Researcher: The target is a TonB-dependent receptor domain-containing protein from Pseudomonas aeruginosa, possibly just one domain of it.

Target sequence: MFHNRVRDAIQATDLGPNLAQNRNVGEIVYQGLDLGLRGRPAQRLELGANYSWIDSDWRSSEAGVVTGLPRHKLFAWADWQALEPLHLVLSGEARSRTYSDTGGSRRAAGFALLNLHGEYQASRELALSLALNNLADRRYAYNEGFIEEGRTLWLGMKYRY

The starting design is a 63-residue minibinder: DDLEISEDGEVPMRMPIDLDGVSREEIREQIRKNFEKHAKELEKNPAPLAVLYRVYALVLAAV

A model of the two together, with the target as the first chain:
Amino acid sequence: MFHNRVRDAIQATDLGPNLAQNRNVGEIVYQGLDLGLRGRPAQRLELGANYSWIDSDWRSSEAGVVTGLPRHKLFAWADWQALEPLHLVLSGEARSRTYSDTGGSRRAAGFALLNLHGEYQASRELALSLALNNLADRRYAYNEGFIEEGRTLWLGMKYRY
Amino acid sequence: DDLEISEDGEVPMRMPIDLDGVSREEIREQIRKNFEKHAKELEKNPAPLAVLYRVYALVLAAV
């Protein structure tokens, strides 16, 4: 028995030139690439990933680094219908370091996170859900000094009556 | 934090539980607090409230 495998073509998207960001700090020039990939290697399994590379530069006498913008970002997921009533999504996000000031002396380290989302159709009327965020309990921050939450669990239900 | 009933007649509920550096007893207490909040929001809706009680029992058994 054969089943068809659907493969997405690799897509590259330029972010385009010149975006004005802050009127009081000069001009920031953005350029970079977005690469996307999505495929269905099995009937019940879909995979995907998105990669962004962004190069930014100041064009003023206040020249420094762009804050809050990682040079590299990766987001990936696996979407799996494990059983007829059971749907699982494993996803990951990875980011390179960022600067939290324009002088480049305050840095938020790069990080990688894994997240799991599951949904179980317990009956026609009842769906249960679970999301585990930051599975590896990574200590991370988007901005230096502002530590984000560690591992958290979200439990949910939907009941149709 | 009012319970939102969707257009499909669904009663969606979500419980955030912090797992970072907490004991099993702390996890159970977070679950209890969330359950009590949602139970109060459903106090005039006996069918979804009954389902919530059963879901709560299952969750506690798993923890």
């Amino acid at each position: 028995m054969f089943h068809n495998r659907v493969r997405d073509a690799i897509q590259a998207t330029d972010l385009g030139p010149n975006l004005a960001q802050n009127r009081n700090v000069g001009e920031i020039v953005y350029q970079g690439l977005d690469l996307g990939l999505r495929g269905r290697p099995a009937q019940r399994l879909e995979l995907g990933a998105n990669y962004s590379w962004i190069d930014s530069d100041w064009r003023s006498s206040e020249a420094g680094v762009v804050t809050g913008l990682p040079r590299h970002k990766l987001f990936a997921w696996a979407d799996w219908q494990a059983l007829e009533p059971l749907h699982l999504v494993l996803s990951g996000e990875a980011r390179s370091r960022t600067y939290s000031d324009t002088g480049g002396s305050r840095r938020a380290a790069g990080f990688a996170l894994l997240n799991l989302h599951g949904e179980y159709q317990a009956s026609r009327e009842l769906a249960l859900s679970l999301a585990l965020n930051n599975l590896a309990d990574r200590r991370y921050a988007y901005n230096e000094g502002f530590i984000e939450e560690g591992r958290t669990l979200w439990l949910g239900m939907k009941y149709r009556y | 934090d009012d319970l939102e009933i969707s257009e499909d007649g669904e009663v969606p509920m979500r419980m955030p539980i912090d797992l970072d550096g907490v004991s099993r007893e702390e996890i159970r207490e977070q679950i209890r607090k969330n359950f009590e909040k949602h139970a109060k929001e459903l106090e005039k809706n006996p069918a979804p409230l009954a389902v919530l009680y059963r879901v709560y029992a299952l969750v506690l058994a798993a923890v």

How does it sit?

Modeller: Every structure and outcome here is a computational prediction, with no assay behind it. The binder's second strand runs alongside a target strand: Val11, Met13, Met15 and Ile17 form backbone hydrogen bonds with the target's Tyr159, Met157, Leu155 and Leu153, respectively. The following loop reaches the target's Arg151, while the binder's second helix covers a hydrophobic patch that includes the target's Leu126, Leu128, Met157 and Tyr159.

Researcher: What does L19Y do? Leu19, in that loop, bonds to the backbone of the target's Arg151 and touches Arg151, Thr152 and Leu153.

Modeller: It scores below the starting design, which remains the parent. No reliable binding arrangement emerges, so I can only suggest that the ring is too bulky there.

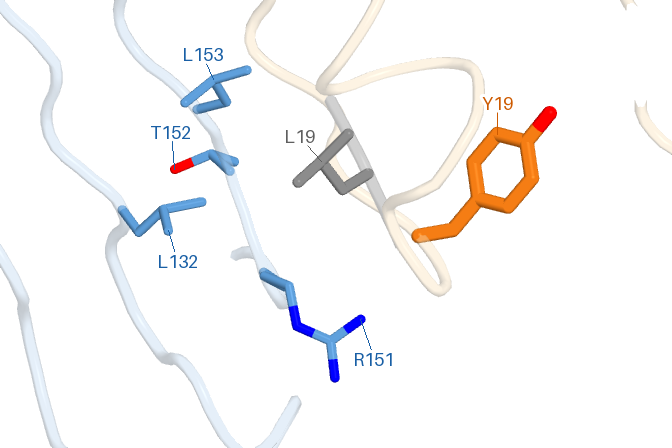
L19Y overlaid on the parent's pose near target Leu132, Arg151, Thr152 and Leu153, with the old side chain gray, the new one orange and target residues blue. Each close-up shows one of several predicted models, with close polar atoms joined by dashes; the text follows the consensus of the predictions, so the two can differ.

Researcher: And M15I, where the strand pairs with the target's Leu155?

Modeller: That is predicted to destabilize the complex. Isoleucine could make the same backbone bond, but the binder's placement is uncertain and the cause is unclear.

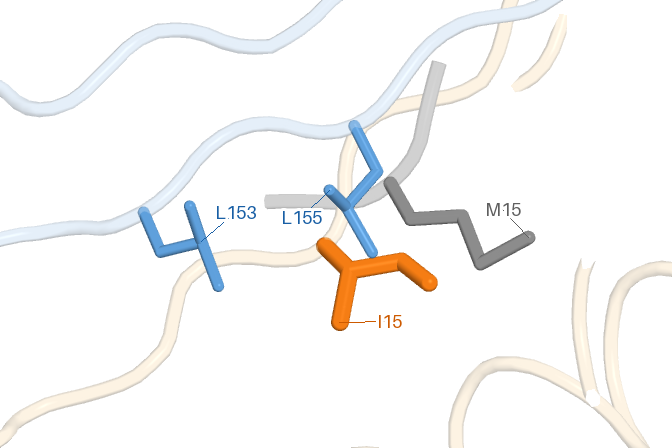
M15I beside target Leu153 and Leu155.

Researcher: Suppose L19K puts a charge where leucine meets the target's Arg151, Thr152 and Leu153.

Modeller: The design scores below the parent, with no dependable pose. A positive charge may be poorly suited to a site between an arginine and a leucine.

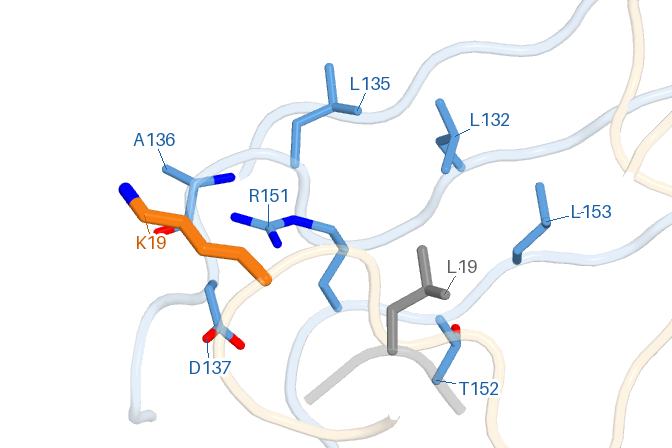
L19K overlaid on the parent's pose near target Asp137, Arg151, Thr152 and Leu153.

Researcher: What about M15F, an aromatic at the position bonded to the target's Leu155?

Modeller: It also scores below the parent. The ring might fit less easily than flexible methionine, though the model is too uncertain to show that.

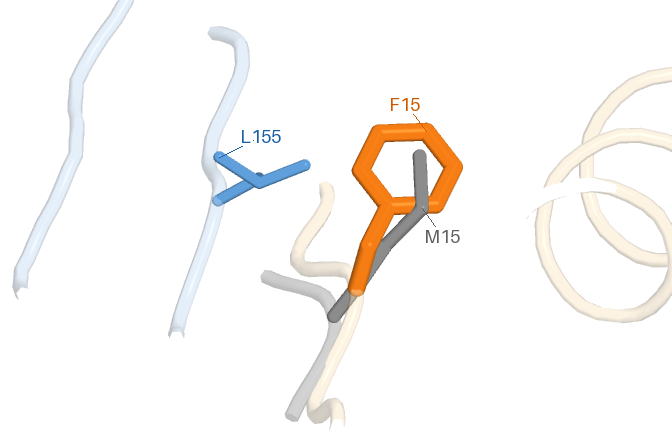
M15F beside target Leu155.

Researcher: On the helix, Val51 rests against the target's Leu126, Met157 and Tyr159. How does V51F fare?

Modeller: It is predicted to destabilize the complex, and the binder finds no settled position. Valine already reaches three target residues, so a larger group may push the helix away.

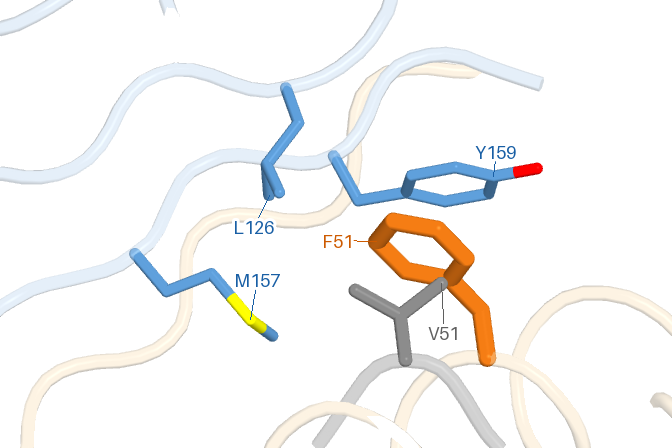
V51F among target Leu126, Met157 and Tyr159.

Researcher: Take D8W/P16Y/A47V. Pro16 lies against the target's Trp154, while Asp8 and Ala47 only graze its Arg160 and Tyr159, respectively.

Modeller: Together they score below the parent. With three mutations and no trustworthy pose, I cannot single one out.

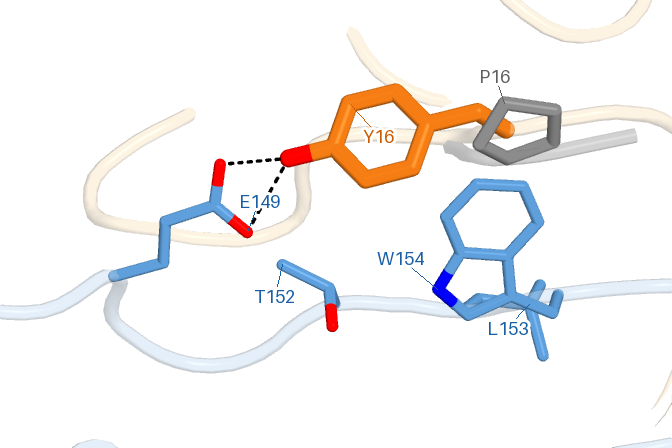
P16Y near target Glu149, Thr152, Leu153 and Trp154.

Researcher: What if only the proline against the target's Trp154 changes, as P16K?

Modeller: That scores far above the parent and replaces it. Lys16 keeps the Trp154 contact and adds a salt bridge to the target's Glu149. Lysine probably suits the site because its hydrocarbon stem can lie along the ring while its tip reaches the acid. Removing proline may also regularize the strand. The gain comes despite two lost contacts, from Ile17 to the target's Leu155 and from Asn45 to its Tyr161.

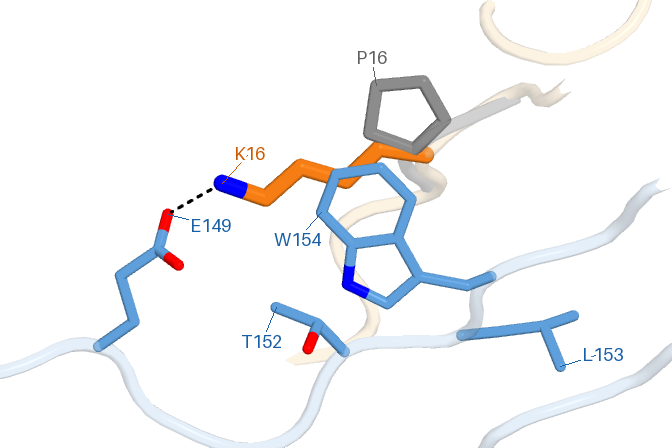
P16K near target Glu149, Thr152, Leu153 and Trp154.

Researcher: Pro12 only brushes the target's Met157 and Lys158. What happens with P12R?

Modeller: It is predicted to stabilize the complex greatly, so the parent now carries P12R/P16K. Arg12 lies against Lys158, and Ile17 regains the target's Leu155. Two neighbouring positive charges should repel, so I suspect the benefit comes from losing proline, which lacks a backbone NH and fits poorly in a regular sheet.

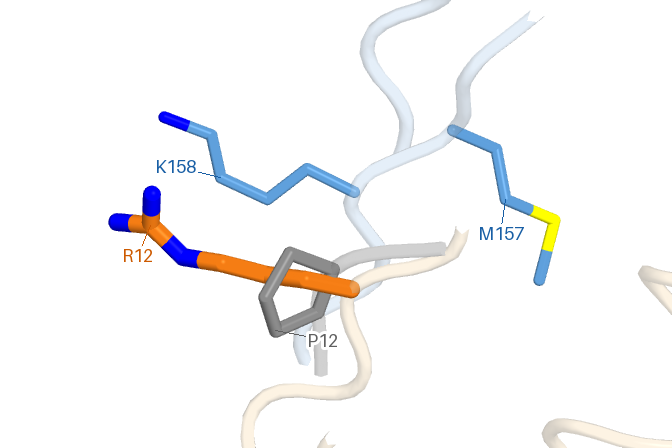
P12R beside target Met157 and Lys158.

Researcher: Consider V11Q/I17W/L52M. Val11 pairs with the target's Tyr159, Ile17 pairs with its Leu153 and touches Leu153 and Leu155, and Leu52 meets its Met157.

Modeller: This design falls far below the parent and has no credible docked arrangement. Tryptophan may crowd the two leucines, but either of the other mutations could be responsible.

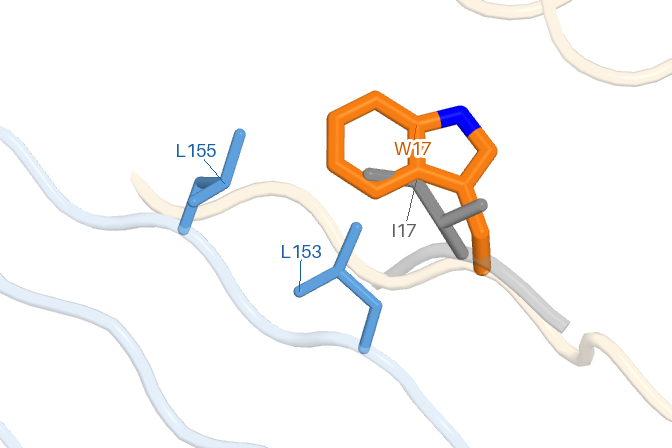
I17W beside target Leu153 and Leu155.

Researcher: In this parent, Met15 touches the target's Leu155 as well as bonding to its backbone. How about M15W?

Modeller: It scores below the parent. Trp15 keeps both interactions, but Leu52 loses the target's Met157. The large ring may displace the helix, which would fit the result with phenylalanine.

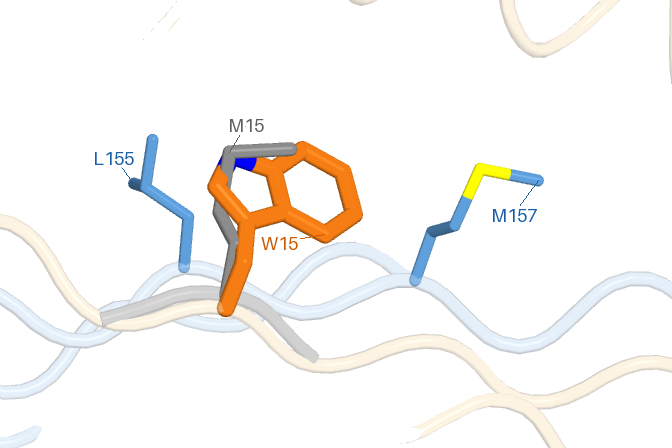
M15W near target Leu155 and Met157.

Researcher: And D8G/I17L/L52F? Asp8 has no lasting target contact, Ile17 sits against the target's Leu153 and Leu155, and Leu52 against its Met157.

Modeller: The combination is predicted to destabilize the complex. Leu17 and Phe52 keep those partners, and Gly9 gains a backbone bond to the target's Tyr161. However, Val51 loses the target's Met157 and Asp20 loses its close fit with Asp137. Altered packing may be the cost, though no mutation is isolated.

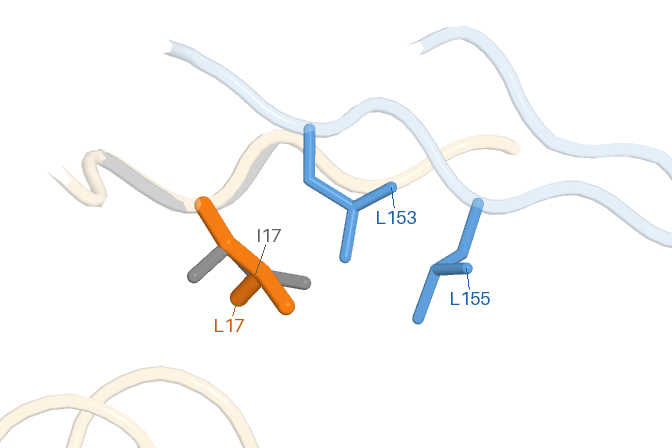
I17L beside target Leu153 and Leu155.

Researcher: What about R14I/K16Y/P48A? Arg14 and Lys16 both touch the target's Trp154, Lys16 also meets its Thr152 and Glu149, and Pro48 rests on its Tyr159 and Tyr161.

Modeller: It scores far below the parent. The Trp154 contacts survive, but Tyr16 makes a hydrogen bond to Glu149 in place of the salt bridge, and Ala48 no longer reaches Tyr161. Ile17 and Val51 each lose a hydrophobic partner too. Giving up the charge pair plausibly contributes, but the three mutations cannot be separated.

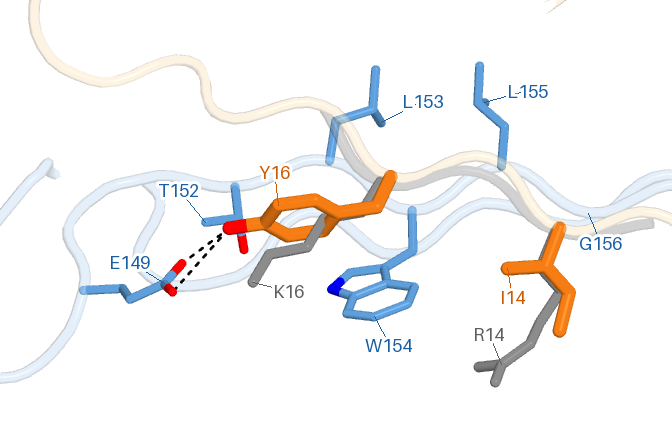
K16Y and R14I near target Glu149, Thr152 and Trp154.

Researcher: Asn45, in a binder loop, now makes only slight contact with the target's Tyr161. What does N45I do?

Modeller: It is predicted to destabilize the complex. Ile45 does settle against Tyr161, as do Gly9 and Val11, but Val51 loses the target's Met157 and Asp18 approaches the like-charged Glu149 on the target. Extra contact at one end may come at the expense of the fit elsewhere.

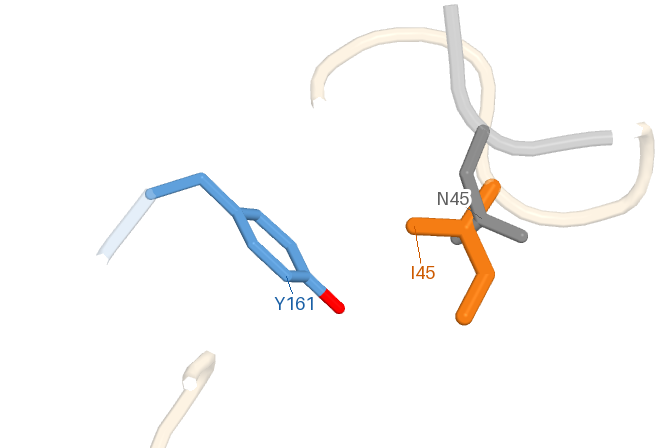
N45I beside target Tyr161.

Researcher: Glu10 touches the target's Lys158 and forms a salt bridge with its Arg160. How does E10I compare?

Modeller: It scores about level with the parent, which stays. Ile10 lies against both residues, and Gly9, Val11 and Asn45 gain contacts with the target's Tyr161. Either those compensate or the salt bridge contributes little.

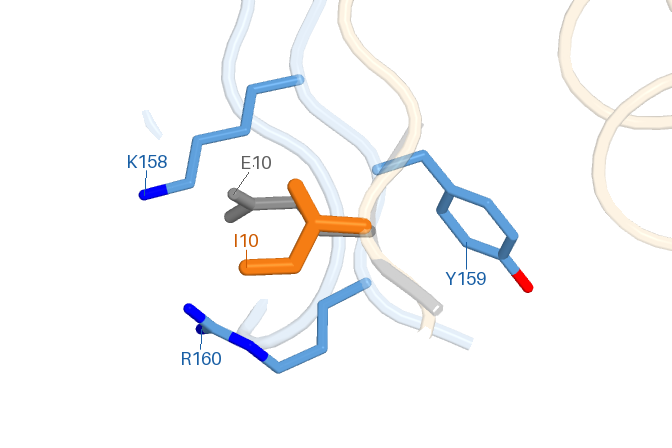
E10I near target Lys158, Tyr159 and Arg160.

Researcher: And V11A, where the backbone pairs with the target's Tyr159?

Modeller: Predicted stability is essentially unchanged, so it is not carried forward. Ala11 keeps the bond, and Gly9 gains one to the target's Tyr161, while a few side-chain contacts elsewhere disappear. The backbone seems to do most of this position's work.

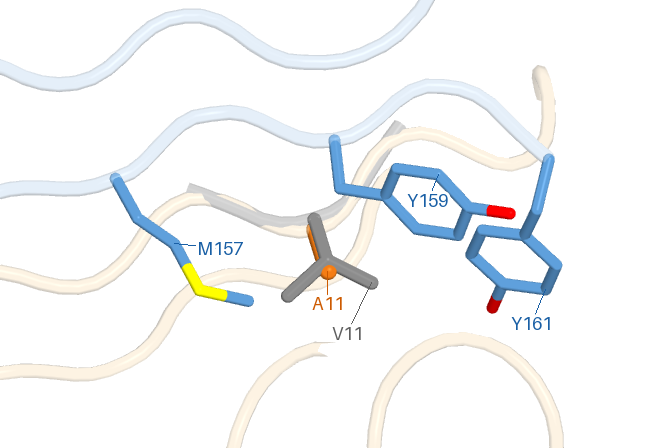
V11A near target Met157, Tyr159 and Tyr161.

Researcher: R12D reverses the charge of the residue lying against the target's Lys158. What follows?

Modeller: It scores about the same, and the parent keeps arginine. Asp12 only skims the target's Met157 and Lys158, forming no salt bridge. That opposite charges do equally well supports the idea that removing proline is what matters.

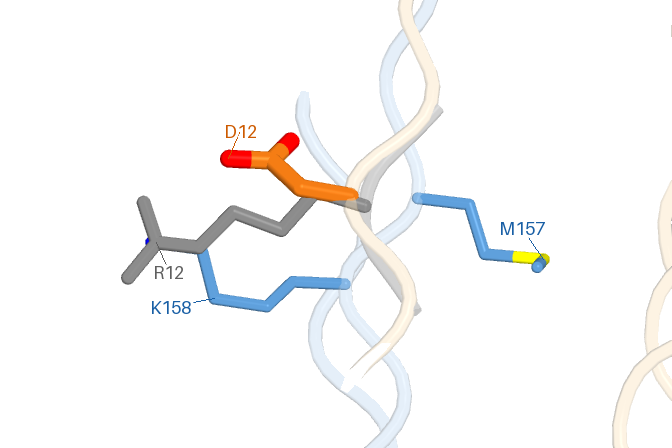
R12D beside target Met157 and Lys158.

Researcher: Take M15V/D18Y/D20S. Met15 engages the target's Leu155, and Asp18 grazes its Arg151 and Thr152. Asp20 bonds to the Arg151 backbone and sits against the target's Gly150 and Asp137.

Modeller: This scores above the parent and takes its place. Ser20 keeps the Gly150 and Arg151 interactions and hydrogen-bonds to Asp137, where two acids previously faced each other. Tyr18 lies against Thr152. Val15 keeps its backbone bond, although it and Ile17 lose their side-chain contacts with the target's leucines. Relieving the repulsion is an appealing explanation, but the gain belongs to the set, and valine's own effect is unknown.

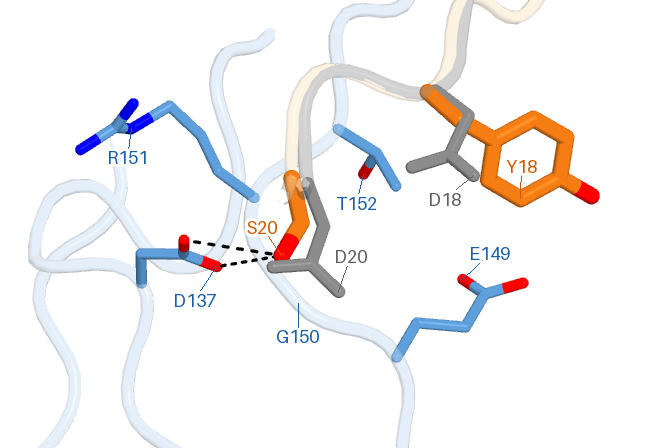
D20S and D18Y near target Asp137, Glu149, Gly150, Arg151 and Thr152.

Researcher: What about E10Q, neutralizing the glutamate that touches the target's Lys158 and pairs with its Arg160?

Modeller: The design ties with the parent, near enough, and is not kept. Gln10 rests against Arg160 without a salt bridge. As with isoleucine, the charge appears dispensable.

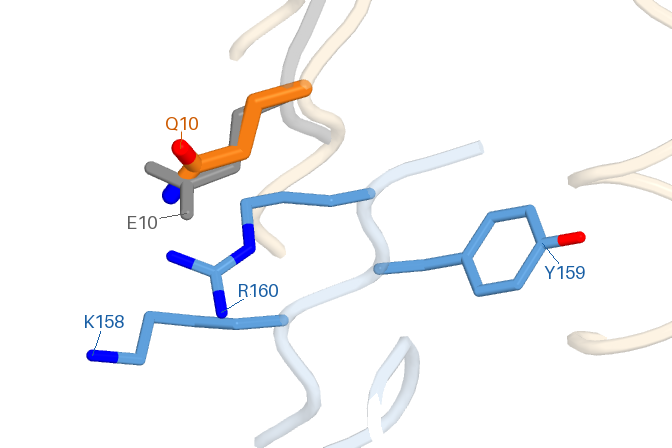
E10Q near target Lys158, Tyr159 and Arg160.

Researcher: And R14Y/L19A/S20Y? Arg14 touches the target's Trp154, Leu19 its Arg151, Thr152 and Leu153, and Ser20 bonds to its Asp137 and Arg151.

Modeller: They are predicted to destabilize the complex severely. Tyr14 meets the target's Gly156 instead of Trp154, and Ala19 retains only Arg151. Tyr20 touches the target's Glu149, Gly150 and Thr152 but loses both hydrogen bonds. The loop is probably less well anchored, though the loss cannot be assigned to one mutation.

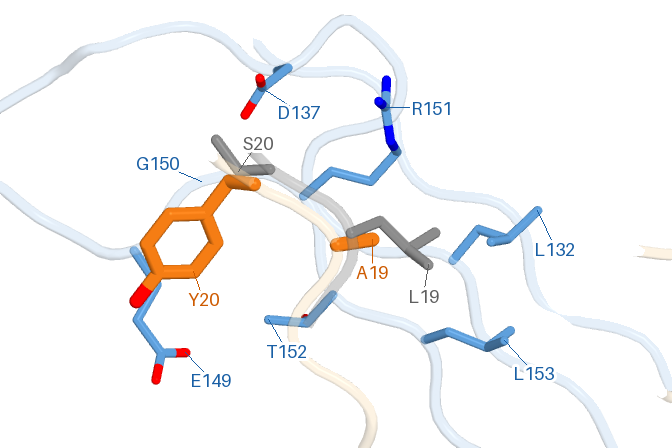
S20Y and L19A near target Asp137, Glu149, Gly150, Arg151, Thr152 and Leu153.

Researcher: Which design is best overall?

Modeller: The one carrying P12R/M15V/P16K/D18Y/D20S, which scores far above the start and has a confidently predicted interface.

Its sequence is: DDLEISEDGEVRMRVKIYLSGVSREEIREQIRKNFEKHAKELEKNPAPLAVLYRVYALVLAAV

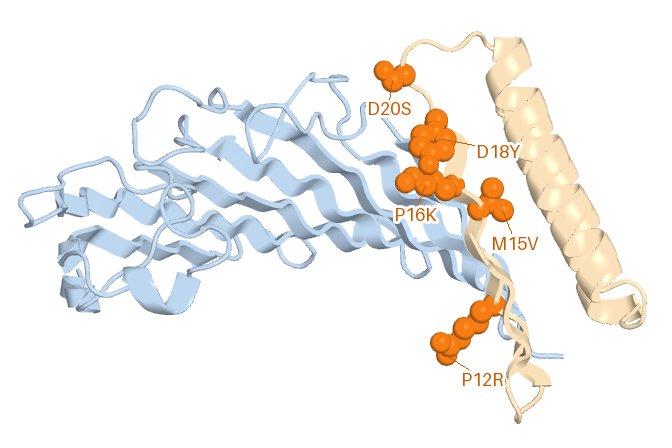
The whole final complex, with the target pale blue, the binder pale orange and side chains that differ from the start as orange spheres.

Researcher: So what does this target want from a binder?

Modeller: The predictions favor a strand that pairs with the target's backbone through binder positions 11, 13, 15 and 17, without proline at 12 or 16. Lysine suits 16, where it reaches both Trp154 and Glu149 on the target. Positions 10 and 12 tolerate changes of charge, and alanine suffices at 11.

In the loop, they favor leucine at 19, against the target's Arg151, Thr152 and Leu153. A small, neutral hydrogen-bonding residue at 20, facing the target's Asp137, and tyrosine at 18 look useful, though they are supported only as a set with Val15. On the helix, the best design keeps compact hydrophobic residues at 48, 51, 52, 55 and 59 over the target's leucines, methionine and tyrosines.

The predictions argue against aromatics at 15, 19 and 51, lysine at 19, and isoleucine at 15 or 45. An added contact alone does not guarantee better predicted binding.